Scientist: The target is a DUF5751 domain-containing protein from Sulfolobaceae: MPYKNILTLISVNNDNFENYFRKIFLDVRSSGSKKTTINVFTEIQYQELVTLIREALLENIDIGYELFLWKKNEVDIFLKNLEKSEVDGLLVYCDDENKVFMSKIVDNLPTAIKRNLIKDFCRKLS

The starting nanobody, numbered sequentially along its chain, is: QVQLQESGGGLVQPGGSLRLSCAASGFTFNYIFQSWVRQAPGEGREWVSAIEGSRGKTYYADSVKGRFTIARDNVKNTLYLLMDSLKSDDTAVYYCARLIPNPDRNHIELIWGQGTQVTVSS

Predicted starting complex, target first:
Amino acid sequence: MPYKNILTLISVNNDNFENYFRKIFLDVRSSGSKKTTINVFTEIQYQELVTLIREALLENIDIGYELFLWKKNEVDIFLKNLEKSEVDGLLVYCDDENKVFMSKIVDNLPTAIKRNLIKDFCRKLS
Amino acid sequence: QVQLQESGGGLVQPGGSLRLSCAASGFTFNYIFQSWVRQAPGEGREWVSAIEGSRGKTYYADSVKGRFTIARDNVKNTLYLLMDSLKSDDTAVYYCARLIPNPDRNHIELIWGQGTQVTVSS
Repeated sequence: MPYKNILTLISVNNDNFENYFRKIFLDVRSSGSKKTTINVFTEIQYQELVTLIREALLENIDIGYELFLWKKNEVDIFLKNLEKSEVDGLLVYCDDENKVFMSKIVDNLPTAIKRNLIKDFCRKLS
Repeated sequence: QVQLQESGGGLVQPGGSLRLSCAASGFTFNYIFQSWVRQAPGEGREWVSAIEGSRGKTYYADSVKGRFTIARDNVKNTLYLLMDSLKSDDTAVYYCARLIPNPDRNHIELIWGQGTQVTVSS
């Protein structure tokens, strides 16, 4: 069943952004969706992020993506904005150094969003 | 509100050429990239070409390399696609899409034009 609105969360080191974004777009396509809102938790500015991932963005322009950038101290603001979102899919990505940070975000997601989990390429939750 | 408008489409014979334009209404923005995407009837969107906002590096899909040229005029805030050696497979609606930062700088989004029809038919 195609998802209409996938929420994607990602927190990785700068060196990993390109590979993880390519994985995000592959997983969005595999889910049958052409739409994702990607929430990037990072301390870098959008110009540096785009430089790191420009080819992944260009090659997947047919996916209706948008990106929100959050500093790691802005999780509370992210969570408040999320209450108004209608999402029917959830994708989560992080590398080893960001596992604890991402775990805190996932634990605090609304229950309605947590139950829409498609894939967590960050940590195994039980 | 920025709007993008494509023009320059039309009916052309195989082997012919067209020059598409995409003008922005409103103020000039610092575009991250500007691109052309096409959609043939009954098919999905296909990325065609792009140009980076900062250094102007150009990119082309394999299906159009050597035949299409992307260019921009930053003074006129206009994006171009010069299409040569057109084939029937190039028949599509051509859209320009530009990636821009939100004024708050915490949001990056794609802005799409309305499209211009290109028809290659003998």

Colleague: The structures and outcomes discussed here are a model's predictions, plausible but unverified by measurement.

Scientist: Where does N106R belong: stronger binder, weaker binder, or no change?

Colleague: Stronger binder, by prediction, so it becomes the working design. In CDR3, the binder's Asn106 makes a backbone hydrogen bond with target Leu69. Arginine keeps that bond, lies against target Leu69 and Trp70, and forms a salt bridge with Glu74. Its length and positive charge probably let it use an acidic partner beyond asparagine's reach.

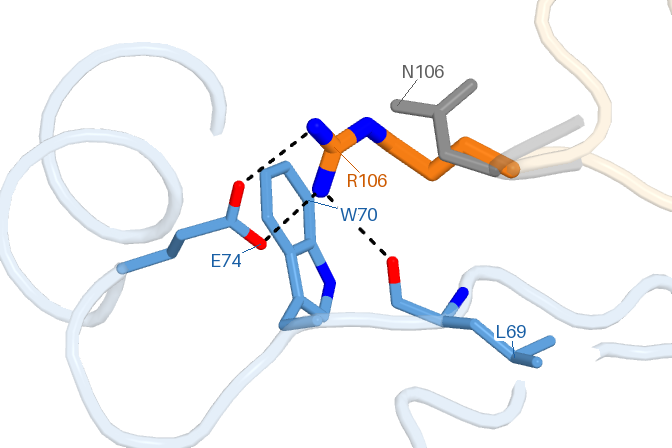
N106R, with the old side chain gray, the new one orange, and target Leu69, Trp70 and Glu74 blue. Here and below, any dashes link polar atoms that lie close in one sampled model; a bond that most other predictions lack is treated as absent in the text.

Scientist: Does I32Y+F33R+Y59F bring stronger binding than the working design?

Colleague: No, predicted binding weakens greatly. Beforehand, binder Ile32 rests on target Tyr46 and Val50, binder Phe33 on Leu57, Leu58 and Ile61, and binder Tyr59 on Leu58. The variant cannot be placed reliably, so its contacts are unknown. A charged arginine facing that hydrophobic patch is one plausible cause.

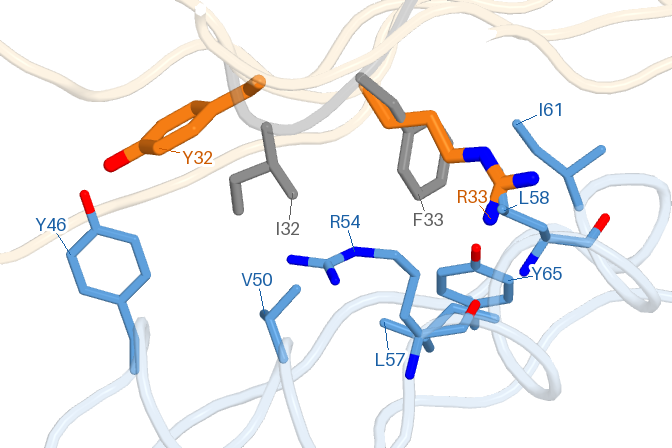
F33R and I32Y, laid onto the earlier design's pose, with target Tyr46, Val50, Leu57, Leu58 and Ile61.

Scientist: Say I32L goes in alone. Gain, loss, or no real change?

Colleague: A predicted loss. Leucine keeps this CDR1 position against target Tyr46 and Val50 and adds Gln47. Other contacts appear too, but binder Phe33 and Trp47 leave target Ile61, and binder Arg45 leaves target Asp62. Moving the side chain's branch point may shift how the whole binder sits.

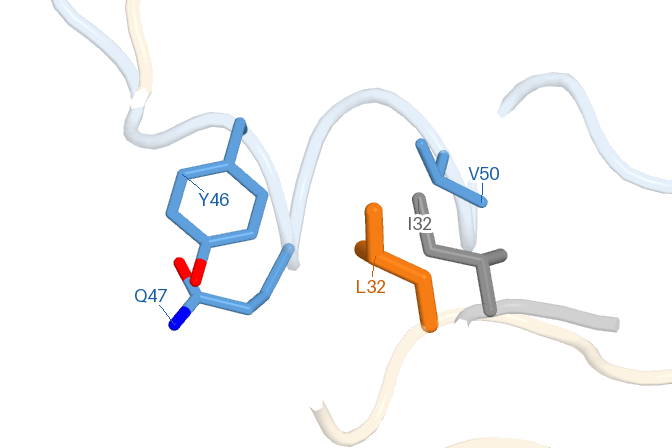
I32L with target Tyr46, Gln47 and Val50.

Scientist: Would D104E hurt the binder's grip?

Colleague: Yes, it is expected to weaken binding. Neither acid makes lasting contact with the target, but the neighbouring binder Arg105 loses its packing against target Tyr46. The effect may be indirect, through the shape of CDR3.

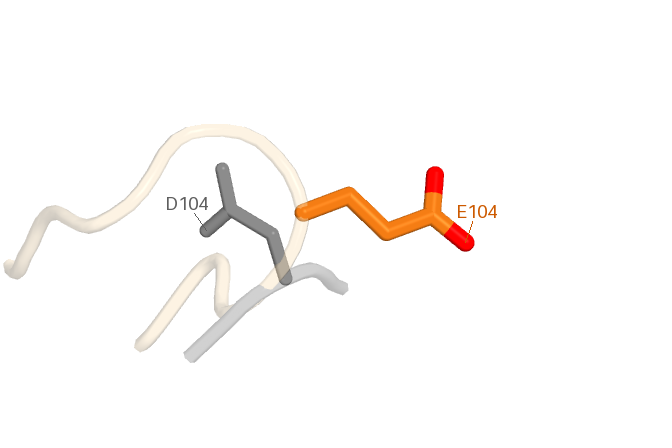
D104E, with no target residue close enough to be drawn.

Scientist: What does F33E+A50V+R105L do to affinity?

Colleague: It lowers the computed affinity. Binder position 33 trades hydrophobic contact with target Leu57, Leu58 and Ile61 for a salt bridge to Arg54. Binder Val50 meets target Leu58 more fully than alanine, while binder Leu105 gives up arginine's hydrogen bond and packing with target Tyr46 and only grazes Phe68. The new contacts apparently fail to repay those losses, though no single replacement can be blamed.

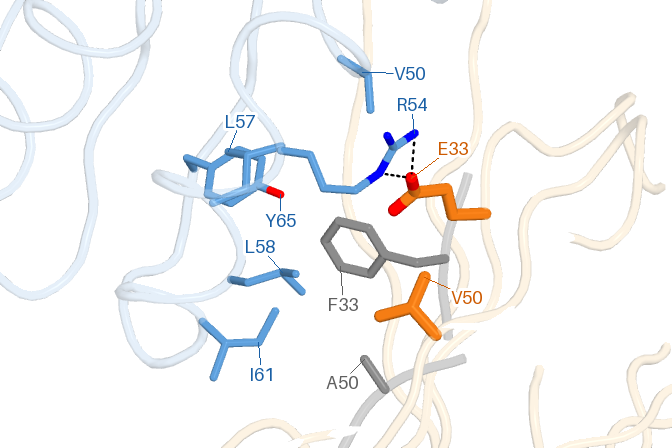
F33E and A50V with target Arg54, Leu57, Leu58 and Ile61.

Scientist: How would you sort F33W+S35Y+H107F: stronger, weaker, or unchanged?

Colleague: Far weaker, in the model. Binder Trp33 lies on target Val50 and Arg54, away from phenylalanine's patch, while binder Tyr35 covers target Leu58 and Ile61, where serine only brushes Ile61. Binder Phe107 still meets target Glu66 and Phe68 but cannot make histidine's hydrogen bond to Glu66. The salt bridge from binder Glu52 to target Arg54 also goes. Crowding and lost polar contacts could both contribute.

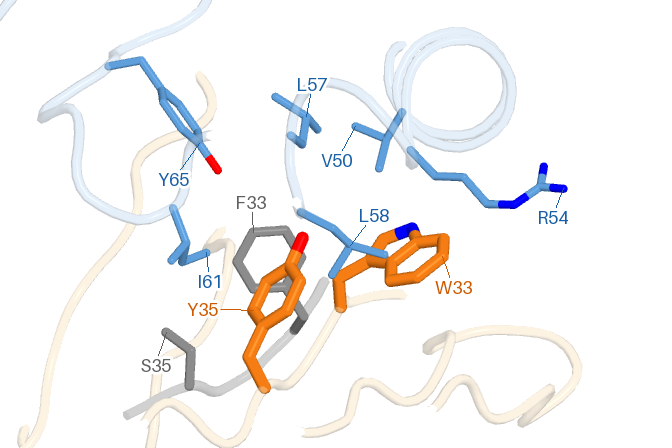
F33W and S35Y with target Val50, Arg54, Leu58 and Ile61.

Scientist: Does R106L+H107K+E109H bind more strongly than the working design?

Colleague: No, predicted binding falls sharply, and no dependable arrangement of the complex emerges. Leucine cannot reproduce binder Arg106's salt bridge to target Glu74, and lysine may not reproduce binder His107's fit against target Glu66 and Phe68. Removing binder Glu109's negative charge near Glu66 sounds useful, but any benefit seems overwhelmed.

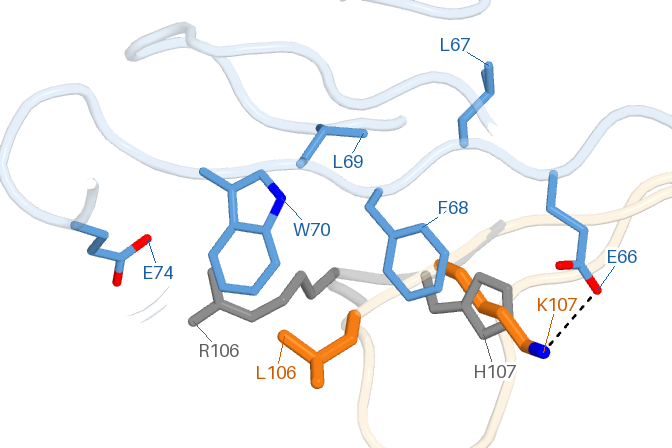
R106L and H107K with target Glu66, Phe68, Leu69, Trp70 and Glu74.

Scientist: Suppose the binder carries E52D. Gain, loss, or no real change?

Colleague: No real change is predicted, so Glu52 stays in the binder's CDR2. It leans on target Arg54 and forms a salt bridge with it, whereas the shorter aspartate hardly reaches. That suggests the bridge adds little, as is common when water competes for the charges.

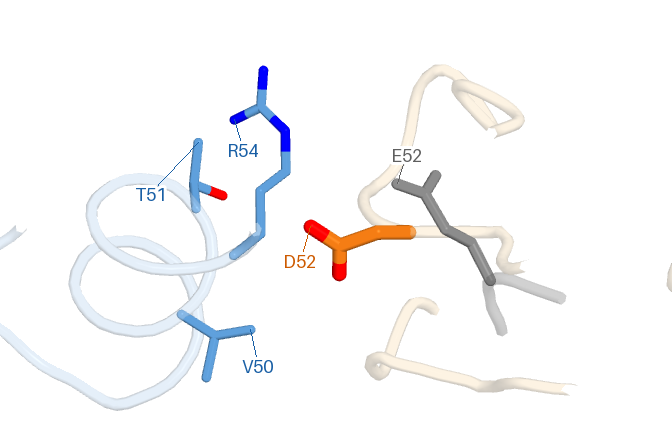
E52D with target Val50, Thr51 and Arg54.

Scientist: Would F33R+Y59F+R106K loosen the binder's hold?

Colleague: Yes, severely, according to the prediction, and the pose is too uncertain to read contacts from. Lysine preserves the charge facing target Glu74, and phenylalanine preserves the ring facing target Leu58. Binder Arg33 is the most drastic chemical change, again replacing a hydrophobic contact with a charge, but it remains only a suspect.

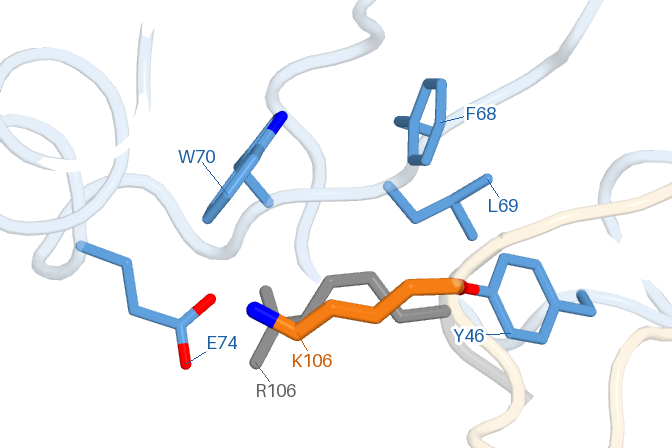
R106K with target Leu69, Trp70 and Glu74.

Scientist: How does I32L+D104E+R106N affect affinity?

Colleague: Modelled affinity drops. Binder Asn106 keeps the backbone pairing with target Leu69 but loses Trp70 and the Glu74 salt bridge. Binder Leu32 again adds target Gln47, and binder Glu104 still has no stable partner. Each replacement is also unfavorable in a single comparison, so the outcome fits.

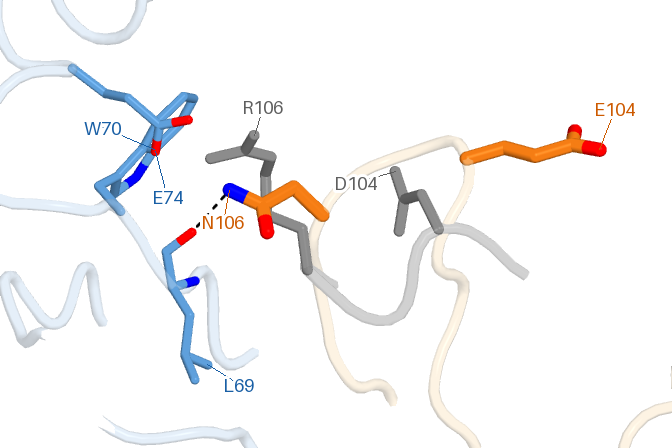
R106N and D104E with target Leu69, Trp70 and Glu74.

Scientist: Which bin takes P101E+E109F+L110I: stronger, weaker, or no change?

Colleague: Much stronger, as predicted, and all three join Arg106 in the working design. Binder Glu101 keeps proline's contact with target Tyr46 and adds a hydrogen bond. Binder Phe109 only skims target Tyr65 and Glu66, but removes a negative charge beside that glutamate, probably easing repulsion. Binder Ile110 retains target Ile61 and Tyr65 and adds Gly64. Elsewhere, binder Trp47 shifts from target Ile61 to Leu58 and Glu59, and binder Arg106 leaves target Trp70. This trial cannot divide the credit.

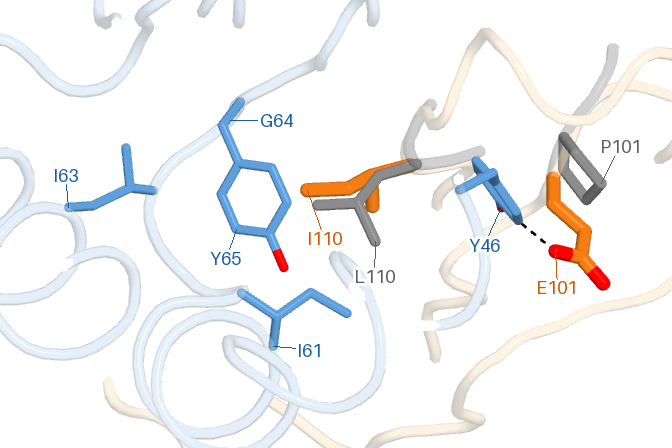
L110I and P101E with target Tyr46, Ile61, Gly64 and Tyr65.

Scientist: Does Y59F+R106Y+I108V strengthen binding beyond this new working design?

Colleague: No, binding is predicted to weaken. Binder Phe59 still rests on target Leu58. Binder Tyr106 lies against target Tyr46 and Leu69 but forfeits the Glu74 salt bridge, and the smaller binder Val108 loses isoleucine's packing on target Tyr46 and Leu67. Backbone pairing with the target strand survives, which points to side-chain losses as the cost.

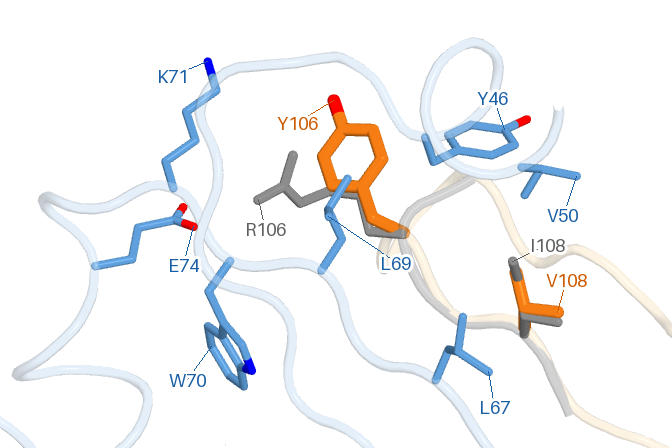
R106Y and I108V with target Tyr46, Leu67, Leu69 and Glu74.

Scientist: Say F33L+R55S+E101K is built in. Gain, loss, or neither?

Colleague: A computed loss. Binder Leu33 keeps phenylalanine's contact with target Leu58, and binder Ser55 removes a positive charge near target Arg54. Binder Lys101 stays against target Tyr46 without glutamate's hydrogen bond. That loss, or the smaller side chain at 33, may outweigh any relief of repulsion.

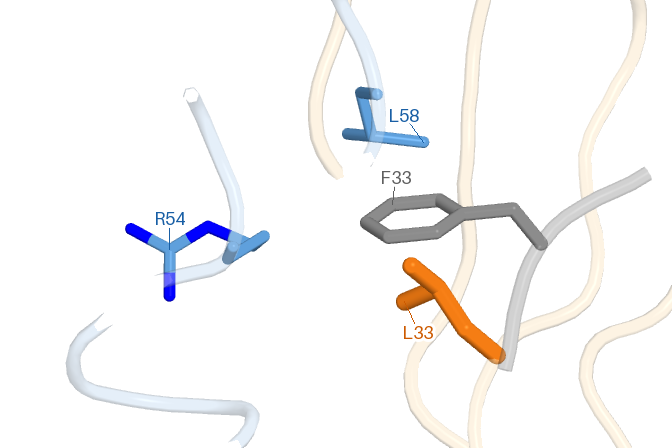
F33L with target Arg54 and Leu58.

Scientist: Would E52D hurt the grip of the current working design?

Colleague: No, predicted binding holds about steady, and glutamate stays. This time aspartate keeps the salt bridge to target Arg54. The outcome is similar whether the bridge survives or not, so either acid seems acceptable here.

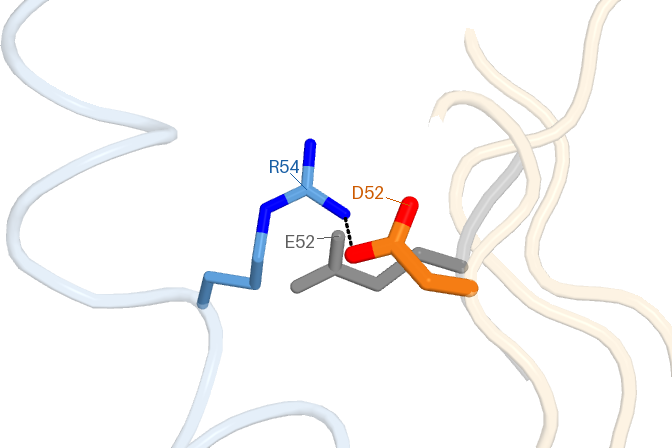
E52D with target Arg54.

Scientist: What happens to affinity with Y59W+R106V+F109M?

Colleague: It falls steeply in the model. Binder Trp59 keeps target Leu58 and adds packing on Arg54 and a hydrogen bond to Glu55. Binder Met109, like phenylalanine, makes only glancing contact. Binder Val106 holds target Leu69 but loses Glu74, and framework Arg45 lets go of target Asp62. Those losses may contribute, though the contacts do not clearly explain so large a drop.

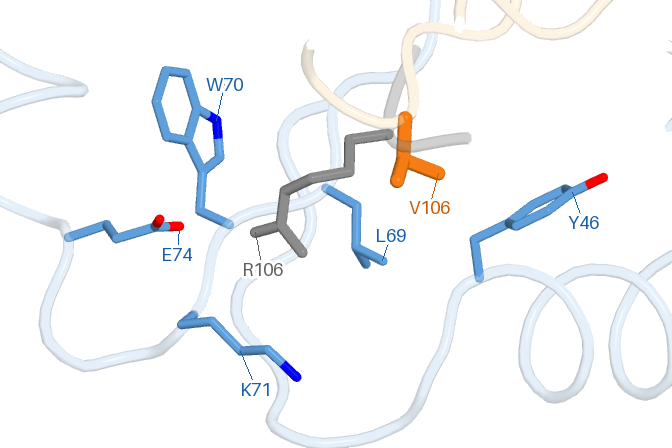
R106V with target Leu69, Trp70 and Glu74.

Scientist: Is I110L a stronger binder, a weaker one, or the same?

Colleague: A weaker one, by prediction. Leucine still touches target Ile61 and Tyr65 but misses Gly64. Isoleucine branches closer to the backbone, which may fill the space beside that glycine better. This single reversal supports a share of the credit for binder Ile110 in the earlier gain.

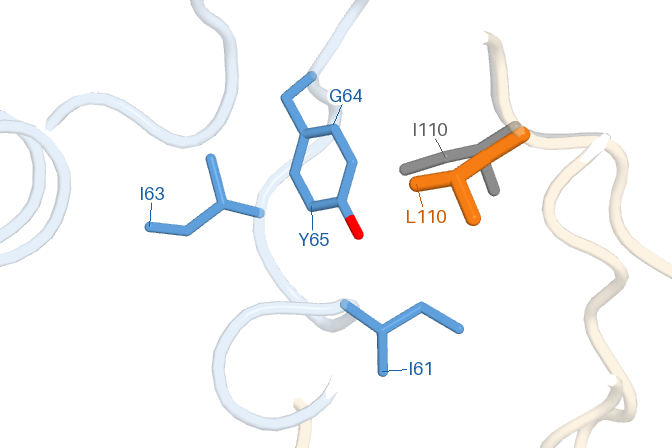
I110L with target Ile61, Gly64 and Tyr65.

Scientist: Does I100V+E101G+R106N produce stronger binding than the working design?

Colleague: No, predicted binding roughly matches it, and the replacements are not kept. Binder position 100 has no lasting target contact either way. Binder Gly101 loses the hydrogen bond and most contact with target Tyr46, while binder Asn106 keeps target Leu69 but loses Glu74. The contacts do not explain why this costs so little, and it cautions against calling either polar interaction essential.

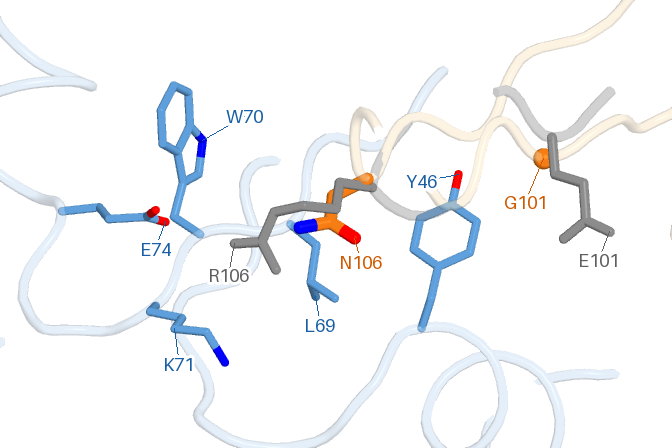
R106N and E101G with target Tyr46, Leu69 and Glu74.

Scientist: Imagine S35D+R55K+I108F in the binder. Gain, loss, or no real change?

Colleague: A large predicted loss. Binder Asp35 exchanges serine's contact with target Ile61 for a salt bridge to Arg54, while binder Lys55 no longer sits steadily near that arginine. Binder Phe108 keeps isoleucine's contacts and also reaches target Leu49, Ile53 and Leu69. However, binder contacts with target Leu58, Glu59 and Asp62 are lost elsewhere. The ring may wedge the surfaces apart, or burying aspartate may be costly.

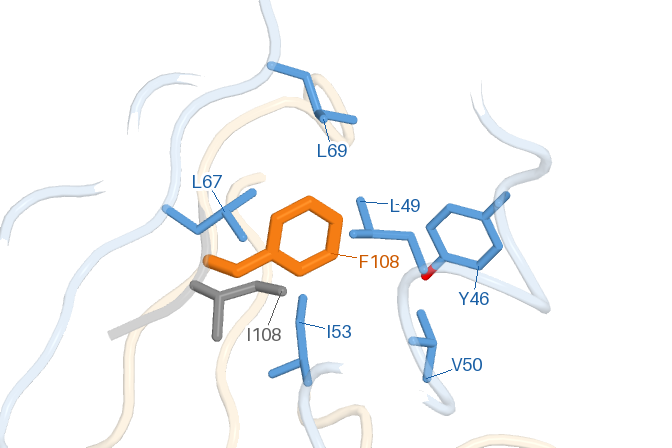
I108F with target Tyr46, Leu49, Ile53, Leu67 and Leu69.

Scientist: Which design comes out best overall?

Colleague: The one carrying P101E+N106R+E109F+L110I, with a confidently modelled interface and far stronger predicted binding than the start: QVQLQESGGGLVQPGGSLRLSCAASGFTFNYIFQSWVRQAPGEGREWVSAIEGSRGKTYYADSVKGRFTIARDNVKNTLYLLMDSLKSDDTAVYYCARLIENPDRRHIFIIWGQGTQVTVSS

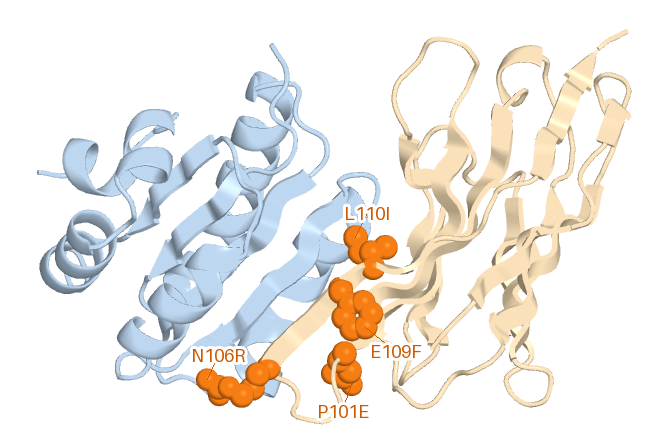
The final complex, with the target pale blue, the binder pale orange, and side chains that differ from the start as orange spheres.

Scientist: What does this target want from a binder?

Colleague: The predictions favor a CDR3 whose backbone, at 106 and 108, pairs with target Leu69 and Leu67. Along it, they favor binder His107 bonding to target Glu66, binder Ile108 against target Tyr46 and Leu67, and binder Ile110 beside target Ile61, Gly64 and Tyr65. Single replacements support binder Ile110 and Arg106, which reaches target Glu74, although asparagine is tolerated in one combination. Glutamate at binder position 101 and an uncharged residue at 109 have support only as part of a group.

Against the target's hydrophobic Val50, Leu58 and Ile61, the predictions favor keeping binder Ile32, Phe33, the small Ser35 and Tyr59, backed by framework Trp47, with Arg45 holding target Asp62. Either acid serves at binder position 52. They disfavor leucine at 32 or 110, glutamate at 104, and combinations that put charge or extra bulk at 33 or 35, or resize 108. Preserving the fit across this whole surface appears to matter more than adding contacts at one spot.